Interviewer: How does a small helical binder hold on to a surface that mixes greasy side chains with exposed backbone and scattered charges? That is the problem at this site on bis(5'-nucleosyl)-tetraphosphatase [asymmetrical].

The target sequence is: MDKSCGVVLFNSGKVLLLRHSSISSRGGGHWDFPKGHIDDGETEIQTALRELVEETGIEQVKVVDGFRDTIIYTFSGGQEQIGKEVVFFLATTKESKVTLSHEHIDYSWLDFDSAFSRLTYDNARQVLRNAIEFYVNV

The starting 64-residue minibinder is: MQEIEEVKEILRAMMEIIDRVEANNGELLESPEMKAFNKAFMGLFSLLQAIRDLREEEEEAASQ

Designer: It has to cover the nonpolar parts while giving partners to the polar groups it takes out of water. All the structures here are computed, so every effect on binding is a prediction, not a measurement. Each round makes replacements in the parent, meaning the best binder so far.

Interviewer: Take Gln49→Tyr and Arg52→Phe, in the binder's third helix. Gln49 hydrogen-bonds to the target backbone at Ser12 and Gly13, Arg52 does so at Tyr135 and Val138, and both lean on Tyr135.

Designer: Predicted affinity falls sharply, and the variant finds no reliable placement on the target. The rings probably cannot reproduce those backbone bonds, though the two effects cannot be separated.

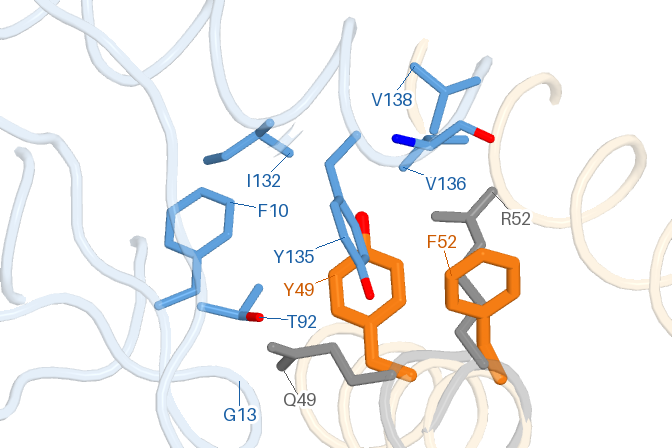
Gln49→Tyr and Arg52→Phe overlaid on the parent's pose near target Gly13, Tyr135 and Val138, with old side chains gray, new ones orange and target residues blue. Here and below, any dashes link polar atoms that lie close in one sampled model; the text goes by what most predictions agree on, which may be fewer bonds.

Interviewer: What about Asn38→Arg, Leu48→Ala and Gln49→Met? Asn38 rests on target Asp113, while Leu48 joins Gln49 against target Tyr135.

Designer: That is a poorer predicted binder. Arg38 gains a salt bridge to Asp113, but Ala48 loses steady contact, and Met49 meets target Phe10 and Tyr135 without the backbone bonds. The losses seem to outweigh the new charge pair.

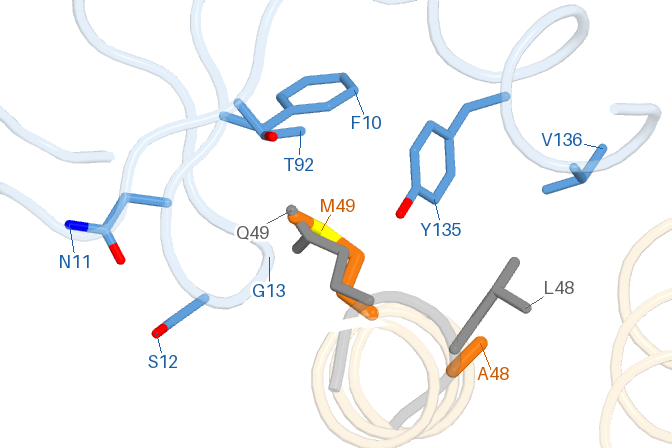
Gln49→Met and Leu48→Ala beside target Phe10, Ser12, Gly13 and Tyr135.

Interviewer: Next are Asn38→Phe, beside target Asp113, and Glu56→His, where the glutamate forms a salt bridge with target Lys62.

Designer: They are predicted to diminish binding greatly. No dependable complex emerges, so I can only infer a cost from losing the charge pair, setting a greasy ring beside an acid, or both.

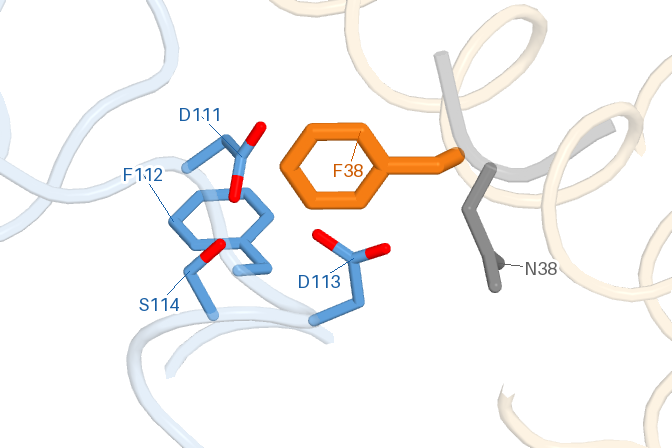
Asn38→Phe overlaid on the parent's pose near target Asp111, Phe112 and Asp113.

Interviewer: And Arg52→Leu with Glu56→Arg? The old residues hold the end of the target chain and its Lys62, respectively.

Designer: Predicted affinity falls steeply, leaving the binding geometry uncertain. Leucine's side chain cannot hydrogen-bond, and Arg56 probably repels the lysine. The starting design remains the parent.

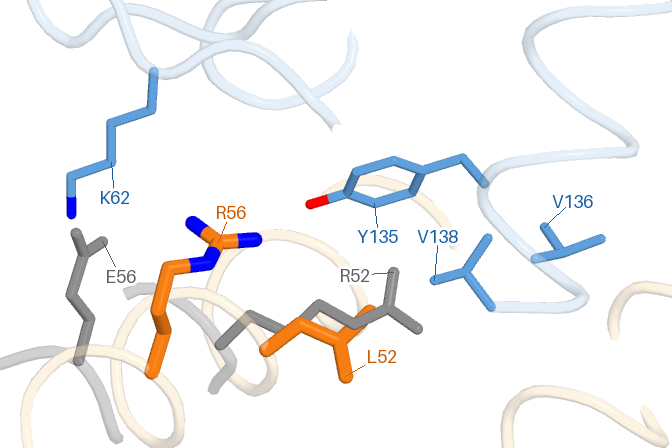
Arg52→Leu and Glu56→Arg with target Lys62, Tyr135 and Val138.

Interviewer: Binder Met42 lies against the target's loop residues Gly13 and Asp111. What does Met42→Ser do?

Designer: Predicted affinity rises, and this becomes the parent. Ser42 hydrogen-bonds to the backbone of target Phe112, while binder Ser46 settles against target Ser12 and gives up its bond to Gly13. A short polar side chain apparently suits this exposed backbone better than a long greasy one.

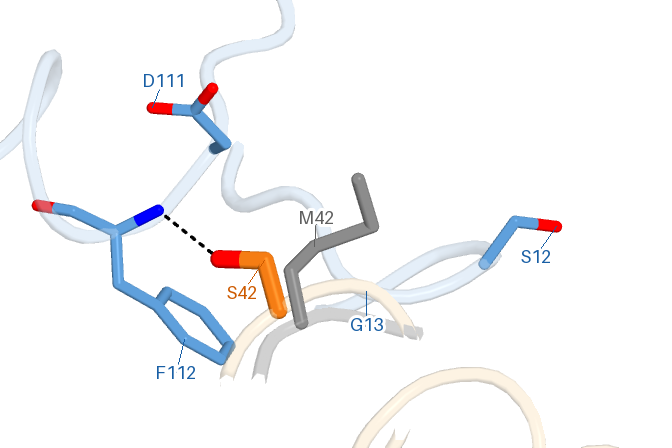
Met42→Ser among target Gly13, Asp111 and Phe112.

Interviewer: In the first helix, Met15 now touches target Arg129, Ile132 and Glu133. How does Met15→Phe fare?

Designer: It gives a poorer predicted binder. The ring keeps Arg129 and Ile132 but loses Glu133, and binder Arg52 loses a backbone bond to target Val136. Flexible methionine may follow this target helix more closely than a rigid ring can.

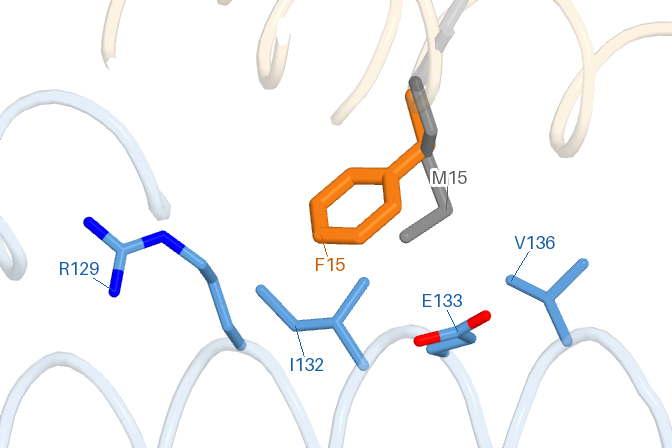
Met15→Phe against target Arg129, Ile132 and Glu133.

Interviewer: Consider Asp53→Gln and Glu56→Asp. Asp53 touches target Lys94, and Glu56 pairs with target Lys62.

Designer: Predicted affinity is essentially unchanged, so the parent stays. Each new residue still touches its lysine, although Asp56 makes no salt bridge here. That pairing may contribute little in this setting, provided an acid stays nearby.

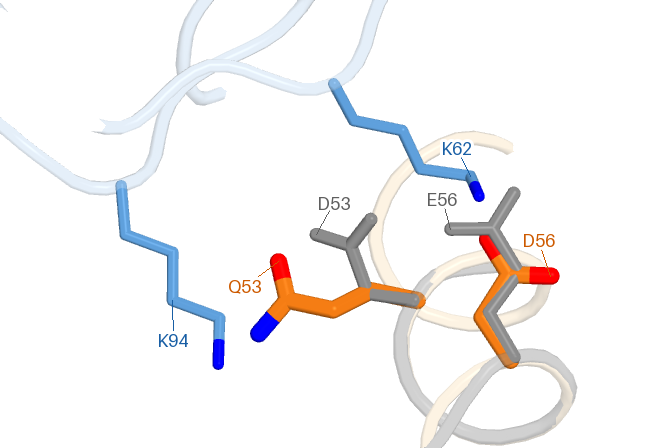
Glu56→Asp and Asp53→Gln beside target Lys62 and Lys94.

Interviewer: Now Ile18→His, Phe45→Val and Ser46→Gly. Ile18 has no lasting contact, Phe45 spans target Phe10, Phe112, Ile132, Tyr135 and Val136, and Ser46 touches target Ser12.

Designer: Together they are predicted to boost binding greatly, and all three carry forward. His18 makes no steady contact, Val45 keeps only Phe112 and Tyr135, and Gly46 grazes the Ser12 loop. Meanwhile, binder Met15, Ser42 and Gln49 gain contacts with target Val136, Asp111 and Thr92, respectively, as a few other contacts lapse. Smaller side chains may let the helix seat differently, but no single replacement can take the credit.

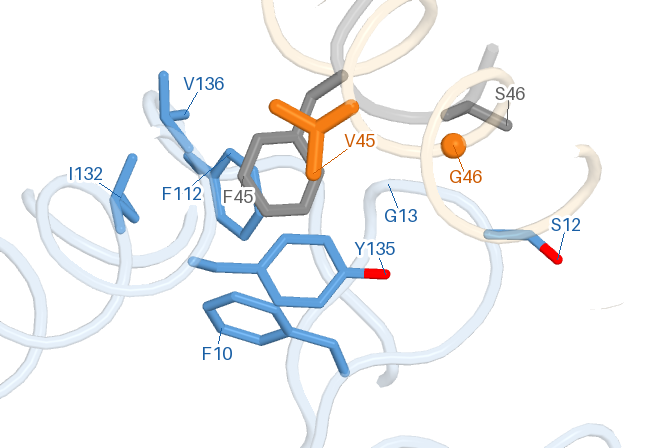
Phe45→Val and Ser46→Gly facing target Ser12, Gly13, Phe112 and Tyr135.

Interviewer: What of Lys8→Gln and Leu48→Asp? Lys8 touches target Asn137 and bonds to the backbone of Val138, while Leu48 lies on target Tyr135.

Designer: The result is a much poorer predicted binder. Gln8 bonds to the backbone of Tyr135 and Val138, and Asp48 bonds to Tyr135 too. Those bonds may not repay the cost of taking a charged group out of water and placing it against a ring.

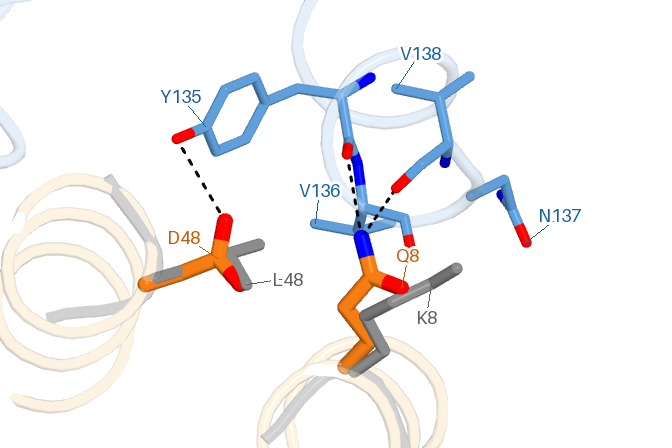
Lys8→Gln and Leu48→Asp around target Tyr135, Asn137 and Val138.

Interviewer: Then come Leu11→Phe, Asn38→His and Gly46→Gln. The old residues sit by target Val136, Asp113 and the Ser12 loop, in that order.

Designer: Predicted affinity falls a long way. Phe11 adds target Glu133, His38 adds Phe112 and Phe116, and Gln46 meets Ser12. However, binder Met15 loses Glu133 and Val136, and binder Leu48 shifts off Tyr135. The added bulk seems to displace existing packing.

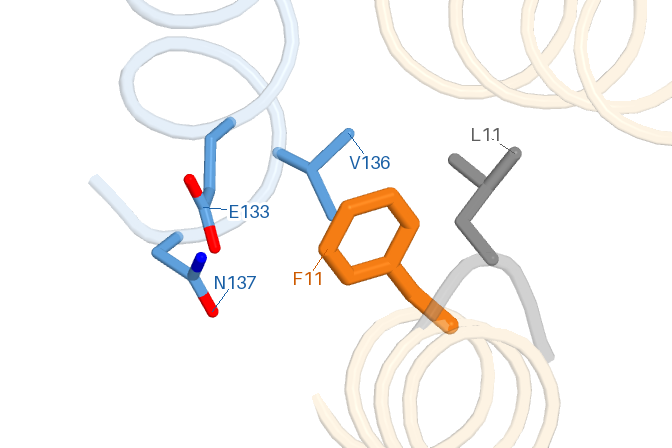
Leu11→Phe near target Glu133, Val136 and Asn137.

Interviewer: How about Gly46→Tyr with Asp53→Gln? Gly46 skims the target loop, and Asp53 now pairs with target Lys62 while touching Lys94.

Designer: This is predicted to diminish binding severely. Tyr46 lies against target Ser12, Gln53 keeps Lys94 without the salt bridge, and binder Gln49 lets go of target Thr92 and Thr93. Crowding at the loop is a plausible cause. Gln53 is tolerated in an earlier pairing, but here it removes a charge pair, so it may contribute.

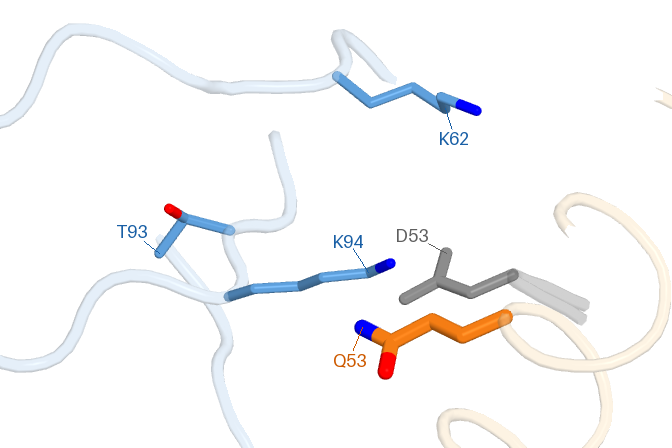
Asp53→Gln near target Lys62, Thr93 and Lys94.

Interviewer: Suppose the replacements are Ser42→Gln and Leu48→Arg. Ser42 fits against target Asp111 and bonds to the Phe112 backbone, and Leu48 covers target Tyr135.

Designer: Predicted affinity falls heavily, with no trustworthy arrangement of the two proteins. Glutamine may be too long for serine's niche, and arginine brings charge to a nonpolar contact.

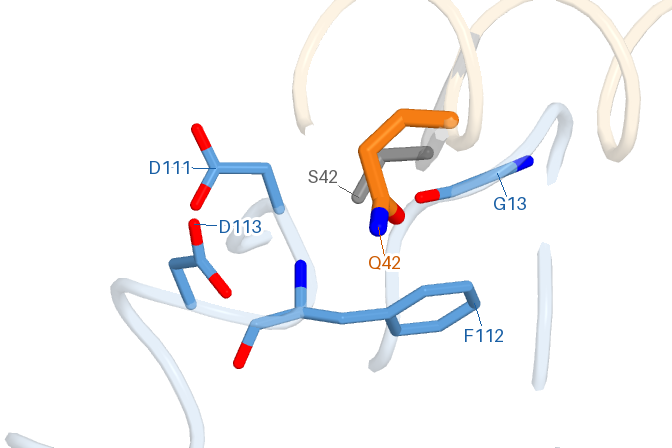
Ser42→Gln with target Gly13, Asp111 and Phe112.

Interviewer: Another round combines Lys8→Thr, Val45→Phe and Gly46→Tyr. Lys8 holds the target's chain end, Val45 meets its Phe112 and Tyr135, and Gly46 brushes its Ser12 loop.

Designer: It is a poorer predicted binder. Phe45 regains its broad hydrophobic contacts and Tyr46 touches Ser12, but Thr8 reaches only target Val136, and binder Gln49 again loses Thr92 and Thr93. The decline is milder than in the other Tyr46 variant, so phenylalanine itself need not be harmful.

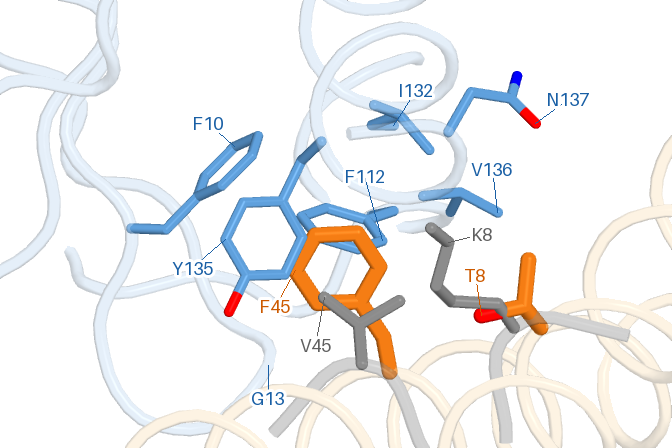
Val45→Phe and Lys8→Thr with target Phe10, Phe112, Tyr135 and Val136.

Interviewer: What happens with Gln49→Trp and Arg52→Gln? Gln49 now bonds to the target backbone at Ser12 and Thr93, and Arg52 at Tyr135 and Val138.

Designer: There is a large fall in predicted affinity. Trp49 spreads over target Phe10, Ser12, Gly13 and Tyr135, and Gln52 bonds to Tyr135, but neither keeps the backbone bonds. Extra packing appears to be a poor substitute for them.

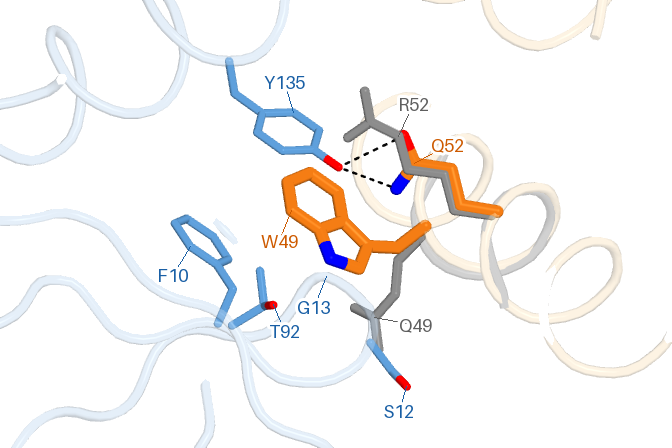
Gln49→Trp and Arg52→Gln near target Phe10, Ser12 and Tyr135, with the parent overlaid on the variant's pose.

Interviewer: And Ile51→Leu with Glu56→Asp? Ile51 has no stable target contact, while Glu56 pairs with target Lys62.

Designer: This is a better predicted binder, and it becomes the parent. Asp56 keeps the salt bridge and Leu51 has no steady partner, so the contacts do not explain the gain. Leucine generally favors helices more than isoleucine does, which might help.

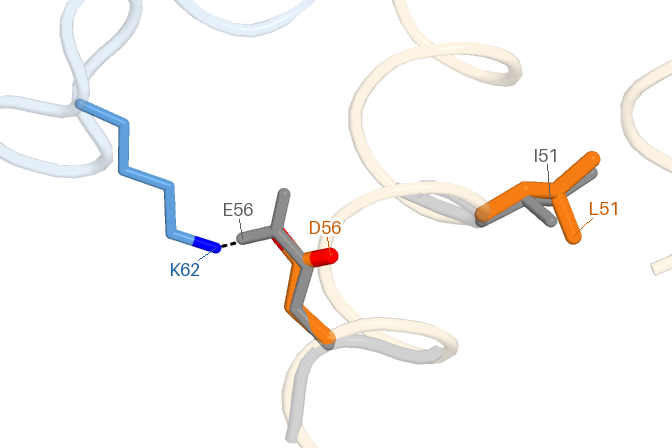
Glu56→Asp and Ile51→Leu shown with target Lys62.

Interviewer: Binder Phe41 sits against target Phe112 and Ile132. What follows from Phe41→Asn?

Designer: On its own, it is predicted to diminish binding greatly. Asn41 scarcely reaches Phe112, and new contacts elsewhere, including a salt bridge from binder Lys35 to target Asp113, do not compensate. The ring probably serves as a hydrophobic anchor.

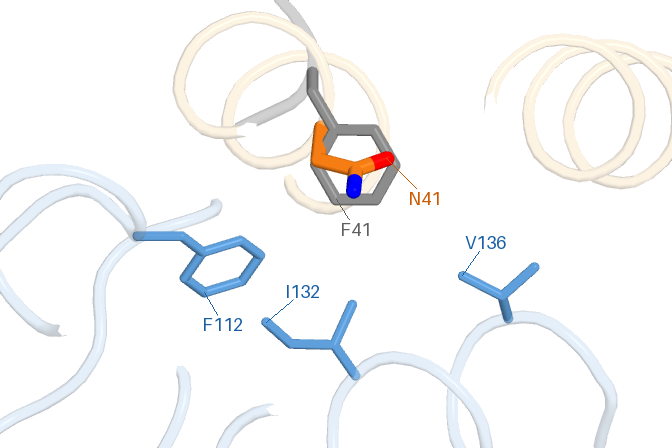
Phe41→Asn facing target Phe112, Ile132 and Val136.

Interviewer: What about Arg12→Asn, where the arginine hydrogen-bonds to target Asn137?

Designer: Predicted affinity holds about level, and the parent keeps arginine. Asn12 also bonds to Asn137, which suggests that positive charge is dispensable here.

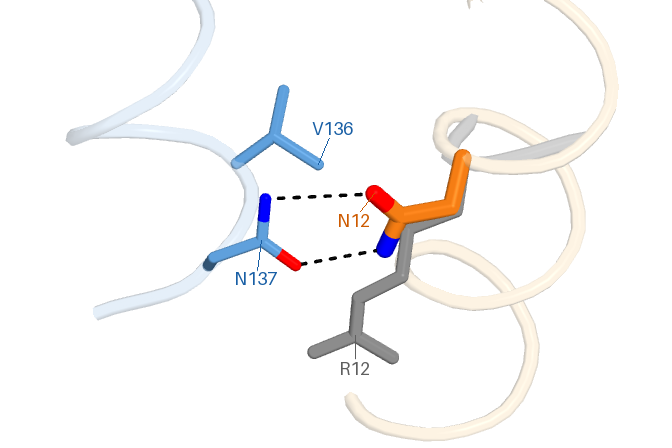
Arg12→Asn beside target Val136 and Asn137.

Interviewer: How do Lys39→Glu and Leu48→Phe fare? Lys39 forms a salt bridge with target Asp111, and Leu48 rests on target Tyr135.

Designer: Predicted affinity falls. Glu39 puts a negative charge near Asp111. Phe48 touches Tyr135 and Val138, while binder Arg52 loses its backbone bonds to both. Repulsion and crowding could each play a part.

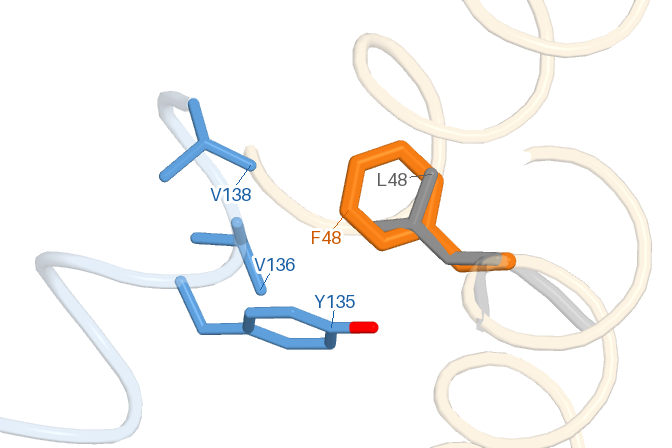
Leu48→Phe against target Tyr135, Val136 and Val138.

Interviewer: Which design comes out best overall?

Designer: The one carrying Ile18→His, Met42→Ser, Phe45→Val, Ser46→Gly, Ile51→Leu and Glu56→Asp. It is a far better predicted binder than the start, with a confidently modeled interface.

Its sequence is: MQEIEEVKEILRAMMEIHDRVEANNGELLESPEMKAFNKAFSGLVGLLQALRDLRDEEEEAASQ

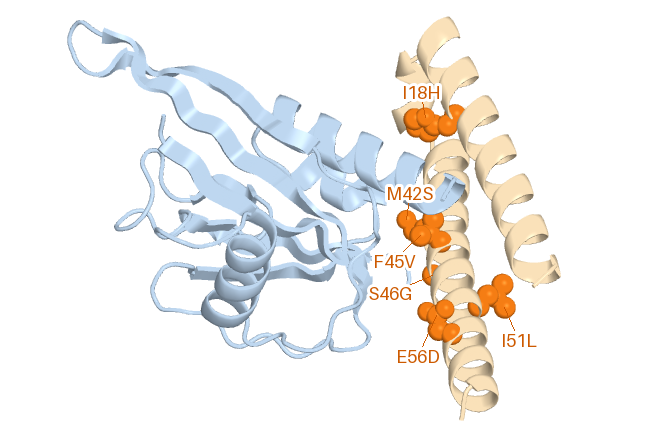
The final complex, with the target pale blue, the binder pale orange and side chains that differ from the start as orange spheres.

Interviewer: So what does this target want from a binder?

Designer: The predictions favor a nonpolar center on the third helix, with Phe41, Val45 and Leu48 covering target Phe112, Ile132 and Tyr135. The evidence is clearest for Phe41. From the first helix, Leu11 and a flexible Met15 cover target Val136.

Beside the target's loops, they favor small residues: serine at binder position 42 and probably glycine at 46. They also favor side chains that hydrogen-bond to exposed target backbone, particularly Gln49 and Arg52, along with Lys8. Position 12 accepts arginine or asparagine. Around the rim, the favored design matches charges, setting Lys39 against target Asp111, and Asp53, Asp56 and Glu57 against target Lys62 and Lys94.

Much of the evidence on what to avoid comes from combined replacements, but the predictions disfavor bulk at binder positions 42 and 46, charge at 48, like charges facing each other, and trading the backbone bonds of 49 and 52 for more hydrophobic contact.